The binder, an antibody Fv, covered a helical surface of the terminase small subunit from an unclassified Schitoviridae phage, where charged side chains lay among small hydrophobic patches.

Target: MSEIQSNIEQTEERIAVLKVQIALRDRLLRLQNNSDFTKLINEEFLVKEAARFVQLSQDPALPNDEARRDALQLAQATGHLKRWFSAIITMGNVAERDLRDNEALIEELRAAGDAE

Starting Fv: VH: EVQLLESGGGLVQPGGSLRLSCAASGFIVEENAMSWVRQAPGKGLEWVSSIAAYDDVTYYADSVKGRFTISRDNSKNTLYLQMNSLRAEDTAVYYCARNPGGSVDPDDDRSVWGQGTTVTVSS VL: QAVLTQPASLSASPGASASLTCTLRSGFNVIFYRIYWYQQKPGSPPQYLLRYFSRSYKQQGSGVPSRFSGSKDASANAGILLISGLQSEDEADYYCMIIHNNRFVFGGGTKLTVL

Predicted structure:
């Protein structure tokens, strides 16, 4: 296996990974255009439920500090989901740029292999 | 016009603390990966820390991990570096930089650096 | 153990060309990395010169003369900065950089002297 052919195969593997990342971003973007998704997840869960857990953490009826910390951790979980959505979009955008670069690289490698 | 302006450097004793600031104009800090890079007197460039666009994922050089904290305030469009437990080897010019290739704008892949702020750690 | 290795110094005559190398450590393959180049003159911050990934995907920094160009030598596992038609103002320190695992990795720099 020549060095050029080995580099072609590695580039093909990178392209496949990048396409998976782009597809994941595109799935999330389609969900964000769905009114049931935005109502249930973006509004009811990420905003209203998070606020409810923060208010719960200060409820004098809670039995101890552990219960208060648990309520705050549930609110924090909504923030983690929001951050994960942002990461998916960002990684997909970077992957799209990297895909363009790697598709051009593989064409250059194939041309170099043909000339040898 | 894209500009970065560092401030907060100075003279500090070993074990002390400083907070560096980097005010950005001409672009939105939250939309860009941002970094701190330092250069000791007469030495080369050393990456210190980075923060990702949007989600606040942070990265640190091993030499500063546990002592330095990178952060940003999106309402002020400003990047920060909190430096604790300072050592003589932390003496350097500290540069704020917008990461190349870390922008969500696929057409804006340029490296942008500030003018630097000097930190001196000395008894 | 340095990831990027640059020669400490290089000299060349005015009007000649200088070829500055940035060699990646074994275990890194230069063809998969964008190679960034910076120029630094005394008392000034580093200035972005150019980035090179492939012949089709390269970028010249704003206002950087075309006599600065990038390339790669895959057999040497190295990025290359070529400065043709050397002028006295090209005397400076030159740094290469890659992004690996979300970290910036700088070379040690090359001091270019124009005699």
């Amino acid at each position: 296996m020549s060095e050029i052919q080995s580099n072609i195969e590695q580039t093909e593997e990178r392209i496949a990974v990048l396409k998976v990342q782009i597809a994941l971003r595109d799935r999330l973007l389609r969900l964000q255009n769905n009114s049931d998704f935005t109502k249930l997840i973006n509004e009811e869960f990420l905003v209203k439920e998070a606020a409810r857990f923060v208010q719960l953490s200060q409820d004098p009826a809670l039995p101890n500090d552990e219960a208060r910390r648990d309520a705050l951790q549930l609110a924090q979980a909504t923030g983690h989901l929001k951050r994960w959505f942002s990461a998916i979009i960002t990684m997909g955008n970077v992957a799209e740029r990297d895909l363009r670069d790697n598709e051009a690289l593989i064409e250059e490698l194939r041309a170099a292999g043909d000339a040898e | 016009e894209v500009q970065l302006l560092e401030s907060g450097g100075g003279l500090v004793q070993p074990g002390g603390s400083l907070r560096l600031s980097c005010a950005a104009s001409g672009f939105i800090v939250e939309e860009n990966a941002m970094s701190w890079v330092r250069q000791a007197p007469g030495k080369g460039l050393e990456w210190v820390s980075s923060i990702a666009a949007y989600d606040d994922v942070t990265y640190y050089a091993d030499s500063v991990k546990g002592r330095f904290t990178i952060s940003r305030d999106n309402s002020k469009n400003t990047l920060y570096l909190q430096m604790n437990s300072l050592r003589a080897e932390d003496t350097a010019v500290y540069y704020c930089a917008r990461n190349p290739g870390g922008s969500v704008d696929p057409d804006d892949d340029r490296s942008v650096w500030g003018q630097g702020t000097t930190v001196t750690v000395s008894s | 153990q340095a990831v990027l290795t640059q020669p400490a110094s290089l000299s060349a005559s005015p009007g000649a060309s200088a070829s500055l190398t940035c060699t990646l450590r074994s275990g890194f393959n230069v063809i998969f990395y964008r190679i960034y180049w910076y120029q630094q003159k005394p008392g000034s911050p580093p200035q972005y010169l150019l980035r090179y990934f492939s012949r089709s995907y390269k970028q010249q920094g704003s206002g950087v003369p075309s006599r600065f160009s990038g390339s790669k030598d895959a057999s040497a596992n190295a990025g290359i900065l070529l400065i043709s038609g050397l002028q006295s103002e090209d005397e400076a320190d030159y740094y290469c950089m890659i992004i690996h695992n979300n970290r910036f990795v700088f070379g040690g720099g090359t001091k270019l002297t124009v005699l």

All structures and binding changes here came from computed interfaces, not measurements. Numbering is sequential along each chain; binder residues carry VH or VL, and the others are the target's.

Initially VL made most of the contacts. VL Phe32 lay against Gln10, Thr11, Arg14 and Leu105, VL Arg34 formed salt bridges with Asp98 and Asp101, and VL Tyr57 rested on Arg100, Asp101 and Ala104.

The first round, VL Phe32→Asp/Ser54→His, seemed to hurt predicted binding. The variant had no reliable pose, but a carboxylate was probably a poor substitute for the ring against Leu105. VL Ser54 had only grazed Glu108.

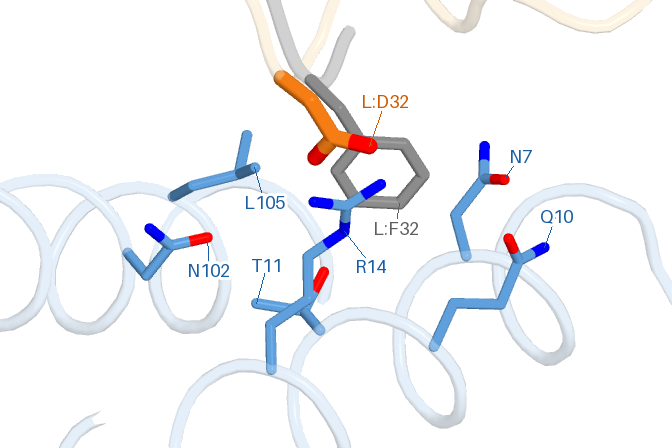
VL Phe32→Asp overlaid on the parent pose, with the old side chain gray, the new one orange, and target residues including Gln10, Thr11, Arg14 and Leu105 blue. Only one of the repeated predictions is pictured each time, with dashes for its possible hydrogen bonds; some don't hold up in repeat predictions, and the text doesn't count them.

When VL Arg55→Glu/Ser56→Thr was modelled, the complex was destabilized. Both original residues had hydrogen-bonded to Glu108. The variant could not be placed with confidence, so repulsion between the new glutamate and Glu108 was only an inference.

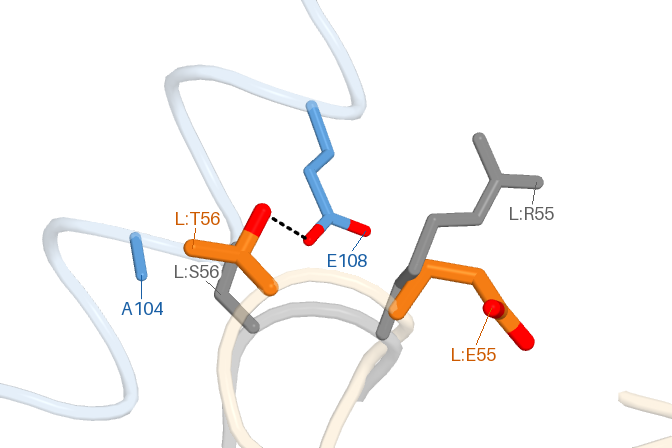
VL Arg55→Glu/Ser56→Thr beside target Ala104 and Glu108.

The predicted affinity of VL Arg34→Leu/Arg55→Asp was lower than that of the parent sequence. No dependable pose emerged, but leucine could not keep the salt bridges to Asp98 and Asp101, and aspartate would again have brought negative charge toward Glu108.

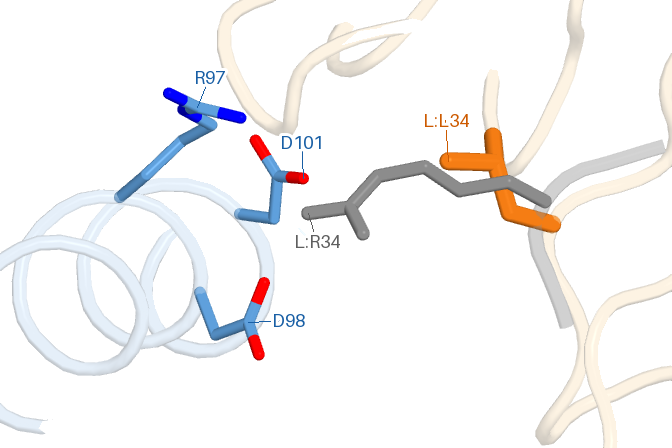
VL Arg34→Leu overlaid on the parent pose, near target Arg97, Asp98 and Asp101.

The VL Ile31→Thr/Phe32→Gln variant, modelled with the target, appeared to be a weaker binder. Its position was uncertain. Both replacements traded hydrophobic surface for polar groups, plausibly costing the packing of VL Ile31 on Asn7 and of the ring between Thr11 and Leu105.

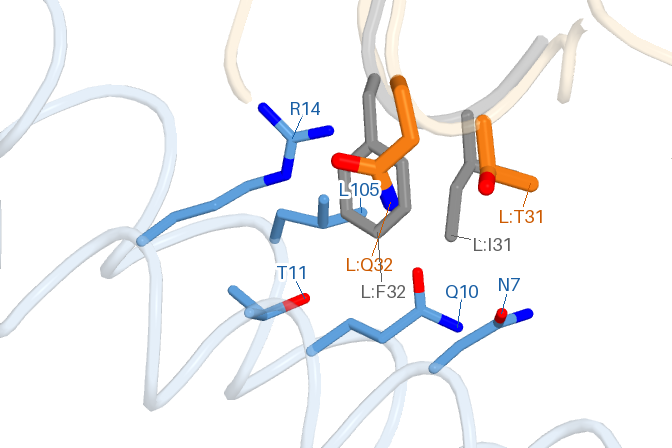
VL Ile31→Thr/Phe32→Gln overlaid on the parent pose, near target Asn7, Gln10, Thr11, Arg14 and Leu105.

Introducing VL Phe32→Glu/Tyr57→Asn gave looser predicted binding. This removed the aromatic faces lying against both the Leu105 and Ala104 patches. Either loss could have mattered, and there was no trustworthy geometry to inspect.

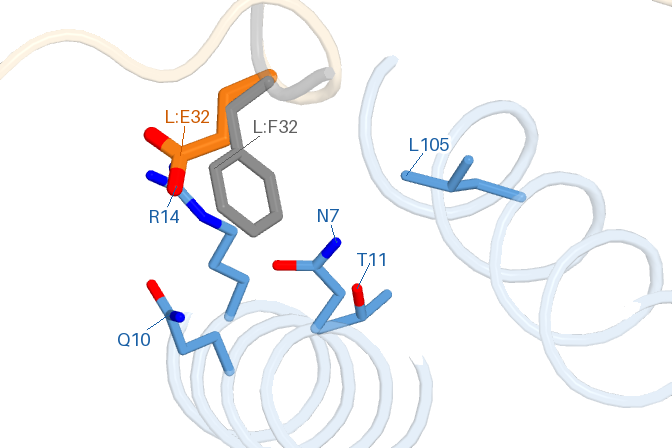
VL Phe32→Glu overlaid on the parent pose, near target Gln10, Thr11, Arg14 and Leu105.

The VL Ser54→Asp/Tyr57→Glu variant showed poorer computed binding. It too lacked a settled pose. Besides removing the tyrosine ring, it added acids at positions facing Glu108 and Asp101, where repulsion was likely. The starting Fv remained the parent sequence.

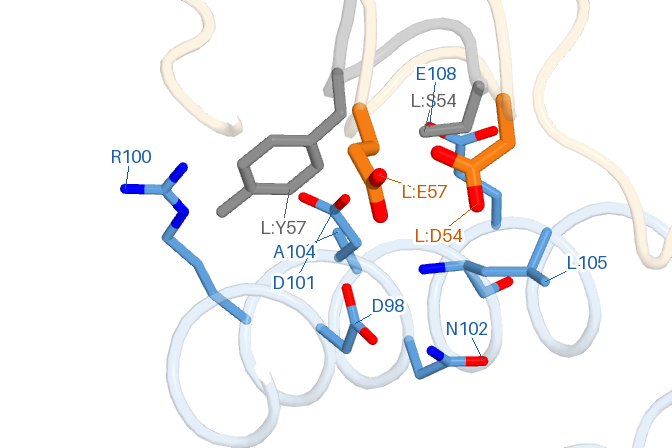
VL Ser54→Asp/Tyr57→Glu overlaid on the parent pose, near target Arg100, Asp101, Ala104 and Glu108.

A round with VH Tyr54→Phe/Asp55→Leu seemed to help predicted binding. The old residues had merely brushed Ser86, Ala87 and Thr90. Now the phenylalanine packed against them and made a backbone hydrogen bond to Arg83, while the leucine settled onto Arg83, Trp84 and Ala87. Nonpolar side chains were presumably easier to bury here than a hydroxyl and a carboxylate. Both replacements were carried forward.

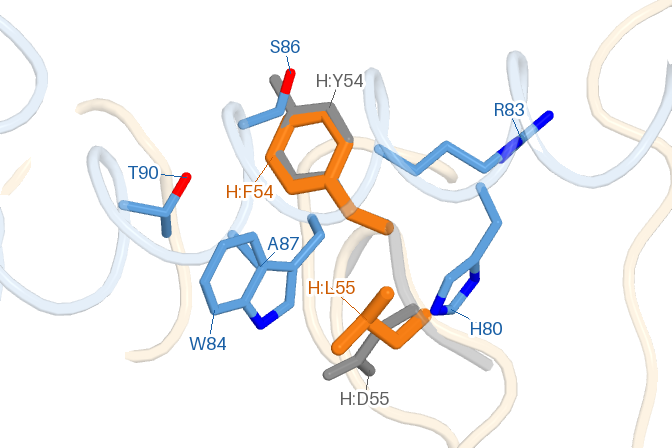
VH Tyr54→Phe/Asp55→Leu near target Arg83, Trp84, Ser86, Ala87 and Thr90, with the old binder overlaid on the new pose.

Modelling VH Glu30→Asp/Phe54→Gly produced a less stable complex. The shorter aspartate lost the glutamate's salt bridge to Arg83, glycine kept no lasting contact where the ring had been, and neighbouring VH Leu55 came off Trp84. Reach and bulk may both have counted.

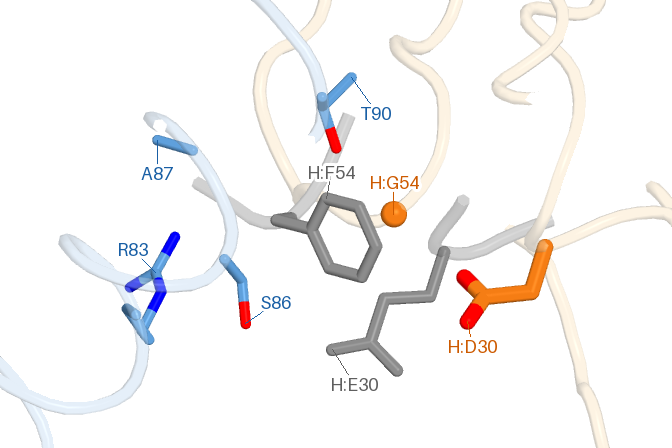
VH Glu30→Asp/Phe54→Gly beside target Arg83, Ser86, Ala87 and Thr90.

For VH Leu55→Asp/Asp109→Tyr, predicted affinity fell far below that of the parent sequence. No convincing pose was found. Returning a charge to the leucine's place against Trp84 and Ala87 was a likely cause, although the tyrosine, replacing an aspartate that had only skimmed Arg97, could have contributed.

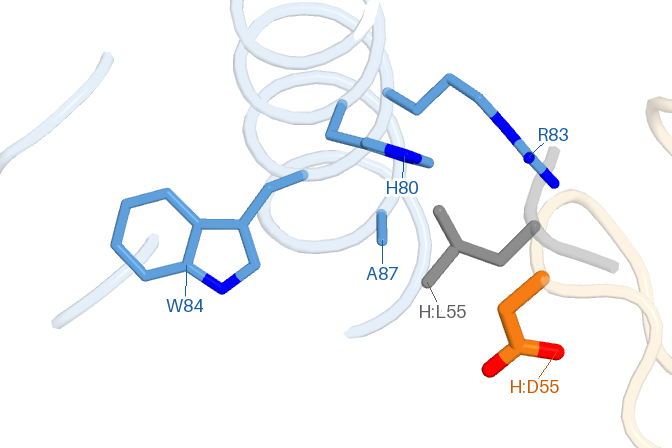
VH Leu55→Asp beside target His80, Arg83, Trp84 and Ala87.

In the modelled complex, VL Arg34→Lys/Tyr57→Arg appeared to be a stronger binder. Lysine preserved the salt bridges to Asp98 and Asp101 without, in this pose, the old arginine's close approach to Arg97. VL Arg57 retained the tyrosine's packing and added a salt bridge to Asp101. Better charge pairing apparently outweighed a lost backbone hydrogen bond from VL Arg55 to Glu108, and this became the parent sequence.

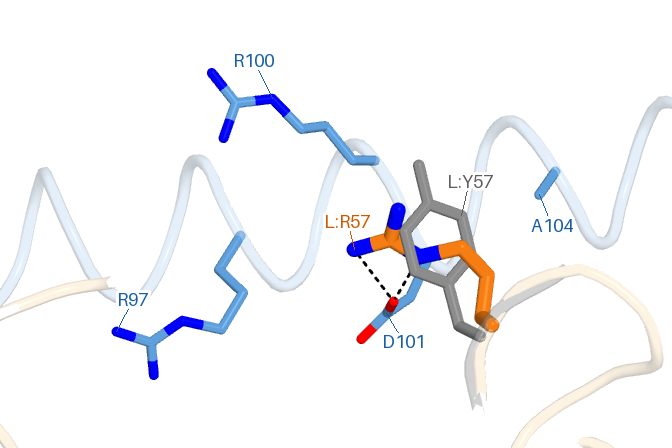
VL Tyr57→Arg beside target Arg97, Arg100, Asp101 and Ala104.

With VH Phe54→Ile/VL Arg55→Thr introduced, predicted binding loosened. Isoleucine held on to Arg83, Ser86 and Ala87 but no longer reached Thr90. Threonine gained a hydrogen bond to Glu108, which the arginine had scarcely contacted, so the missing ring was the more visible suspect.

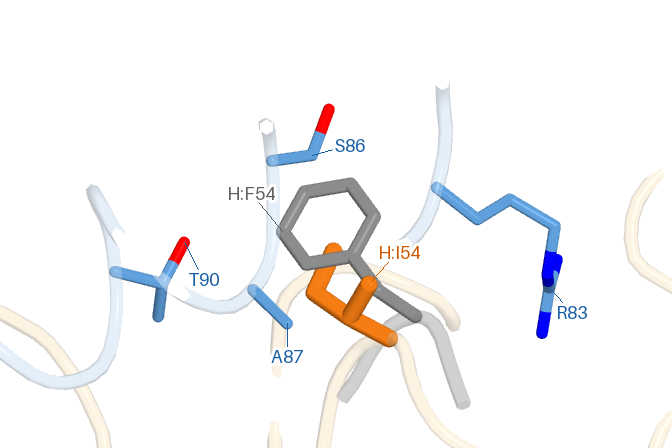
VH Phe54→Ile beside target Arg83, Ser86, Ala87 and Thr90.

The VH Ala33→Glu/VL Lys34→Tyr variant showed poorer modelled binding. VH position 33 made no persistent contact with either side chain. Tyrosine packed against and hydrogen-bonded to Asp101, but that was probably insufficient compensation for the lysine's salt bridges to Asp98 and Asp101.

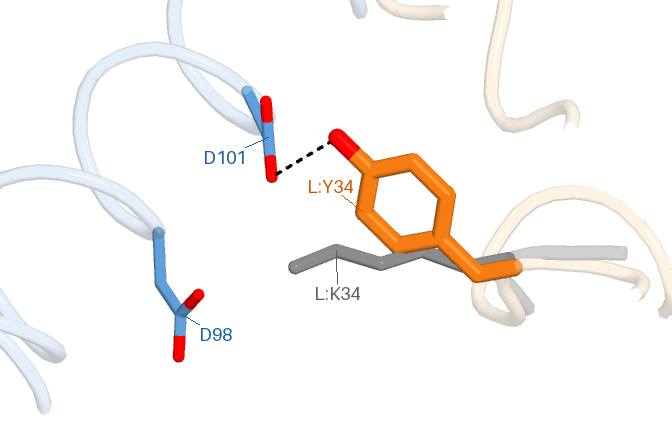
VL Lys34→Tyr beside target Asp98 and Asp101.

The round with VH Val104→Glu/VL Ser56→Tyr seemed neutral for predicted binding. Glutamate kept the valine's packing on Thr90, hydrogen-bonded to it and reached Asn93. Meanwhile, tyrosine gave up the serine's hydrogen bond to Glu108, VL Phe32 left Thr11, and VL Lys34 approached the like-charged Arg97. Gains and losses may have cancelled, and the parent sequence stood.

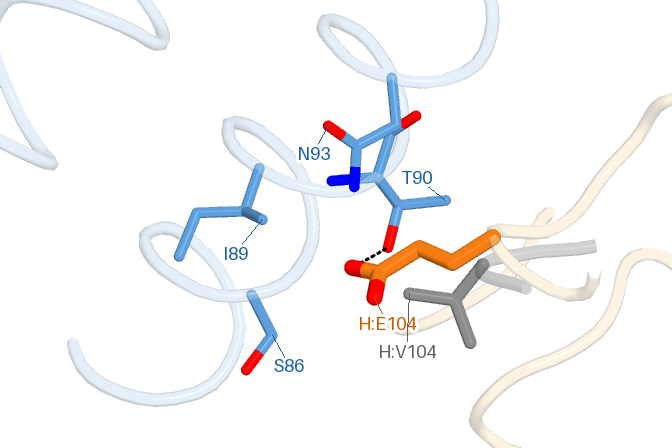
VH Val104→Glu beside target Ser86, Ile89, Thr90 and Asn93.

When VH Ser103→Gly/VL Ser54→Thr was modelled, the complex was stabilized. Threonine exchanged the serine's hydrogen bond to Glu108 for packing on Leu105 and Glu108. The glycine hardly met the target, but nearby VH Pro106 gained packing on Asn93 and Val94 and a backbone hydrogen bond to Arg97, perhaps because the loop could settle differently. VL Phe32 lost a contact with Asn7. The replacements' contributions could not be separated, and both were kept.

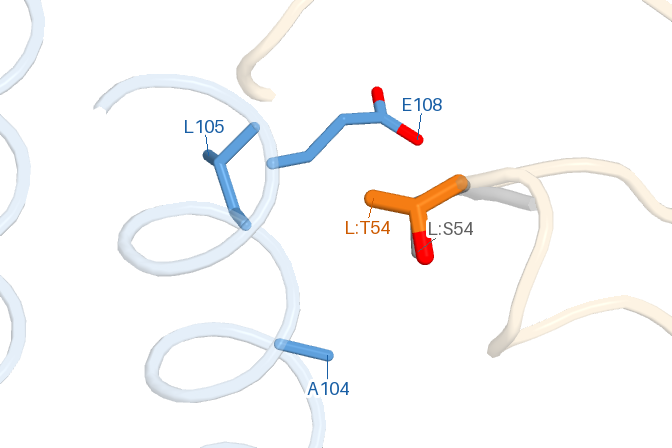
VL Ser54→Thr beside target Ala104, Leu105 and Glu108.

The predicted affinity of VL Arg55→His/Ser56→Phe was about the same as that of the parent sequence. Histidine lost the salt bridge and backbone hydrogen bond that the arginine was by then making to Glu108, the new phenylalanine found no steady partner, and VL Phe32 regained Asn7. The contacts did not readily explain the tie, and neither replacement was retained.

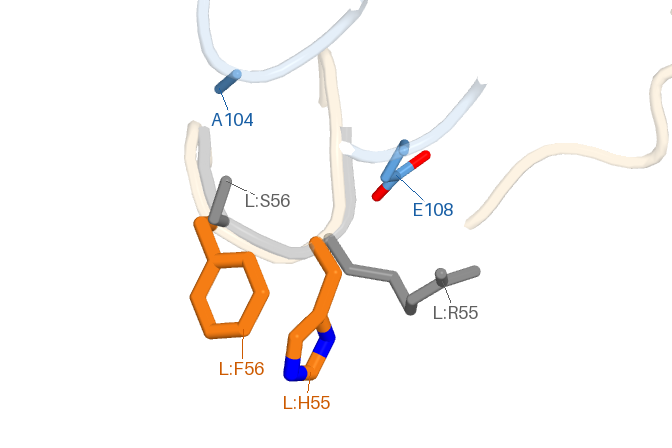
VL Arg55→His/Ser56→Phe beside target Ala104 and Glu108.

The best design therefore carried VH Tyr54→Phe/Asp55→Leu/Ser103→Gly and VL Arg34→Lys/Ser54→Thr/Tyr57→Arg. It was predicted to bind far better than the starting Fv, through a confidently modelled interface.

Final Fv: VH: EVQLLESGGGLVQPGGSLRLSCAASGFIVEENAMSWVRQAPGKGLEWVSSIAAFLDVTYYADSVKGRFTISRDNSKNTLYLQMNSLRAEDTAVYYCARNPGGGVDPDDDRSVWGQGTTVTVSS VL: QAVLTQPASLSASPGASASLTCTLRSGFNVIFYKIYWYQQKPGSPPQYLLRYFTRSRKQQGSGVPSRFSGSKDASANAGILLISGLQSEDEADYYCMIIHNNRFVFGGGTKLTVL

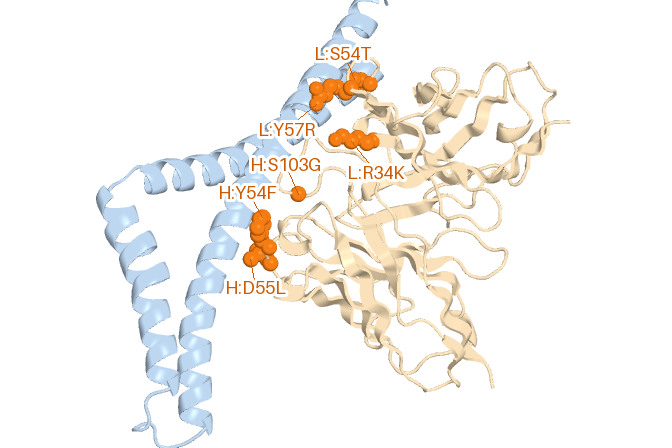
The whole final complex, with the target pale blue, the binder pale orange and side chains differing from the start as orange spheres.

Because replacements always came in pairs, preferences at single positions remained inferences. The predictions favored an aromatic ring at VH 54 and a hydrophobic side chain at VH 55, covering the helix from Arg83 to Thr90, and phenylalanine at VL 32 against Gln10, Thr11, Arg14 and Leu105. Between these patches they favored positive charge at VL 34 and VL 57, paired with the acidic patch of Asp98 and Asp101, despite the proximity of Arg97 and Arg100. Glycine at VH 103 together with threonine at VL 54 brought further packing, including that of VH Pro106, whereas VL 55 and VL 56 tolerated some change. The predictions disfavored variants that removed either key phenylalanine, neutralized VL 34, or placed acids at VH 55, VL 32, VL 54, VL 55 or VL 57.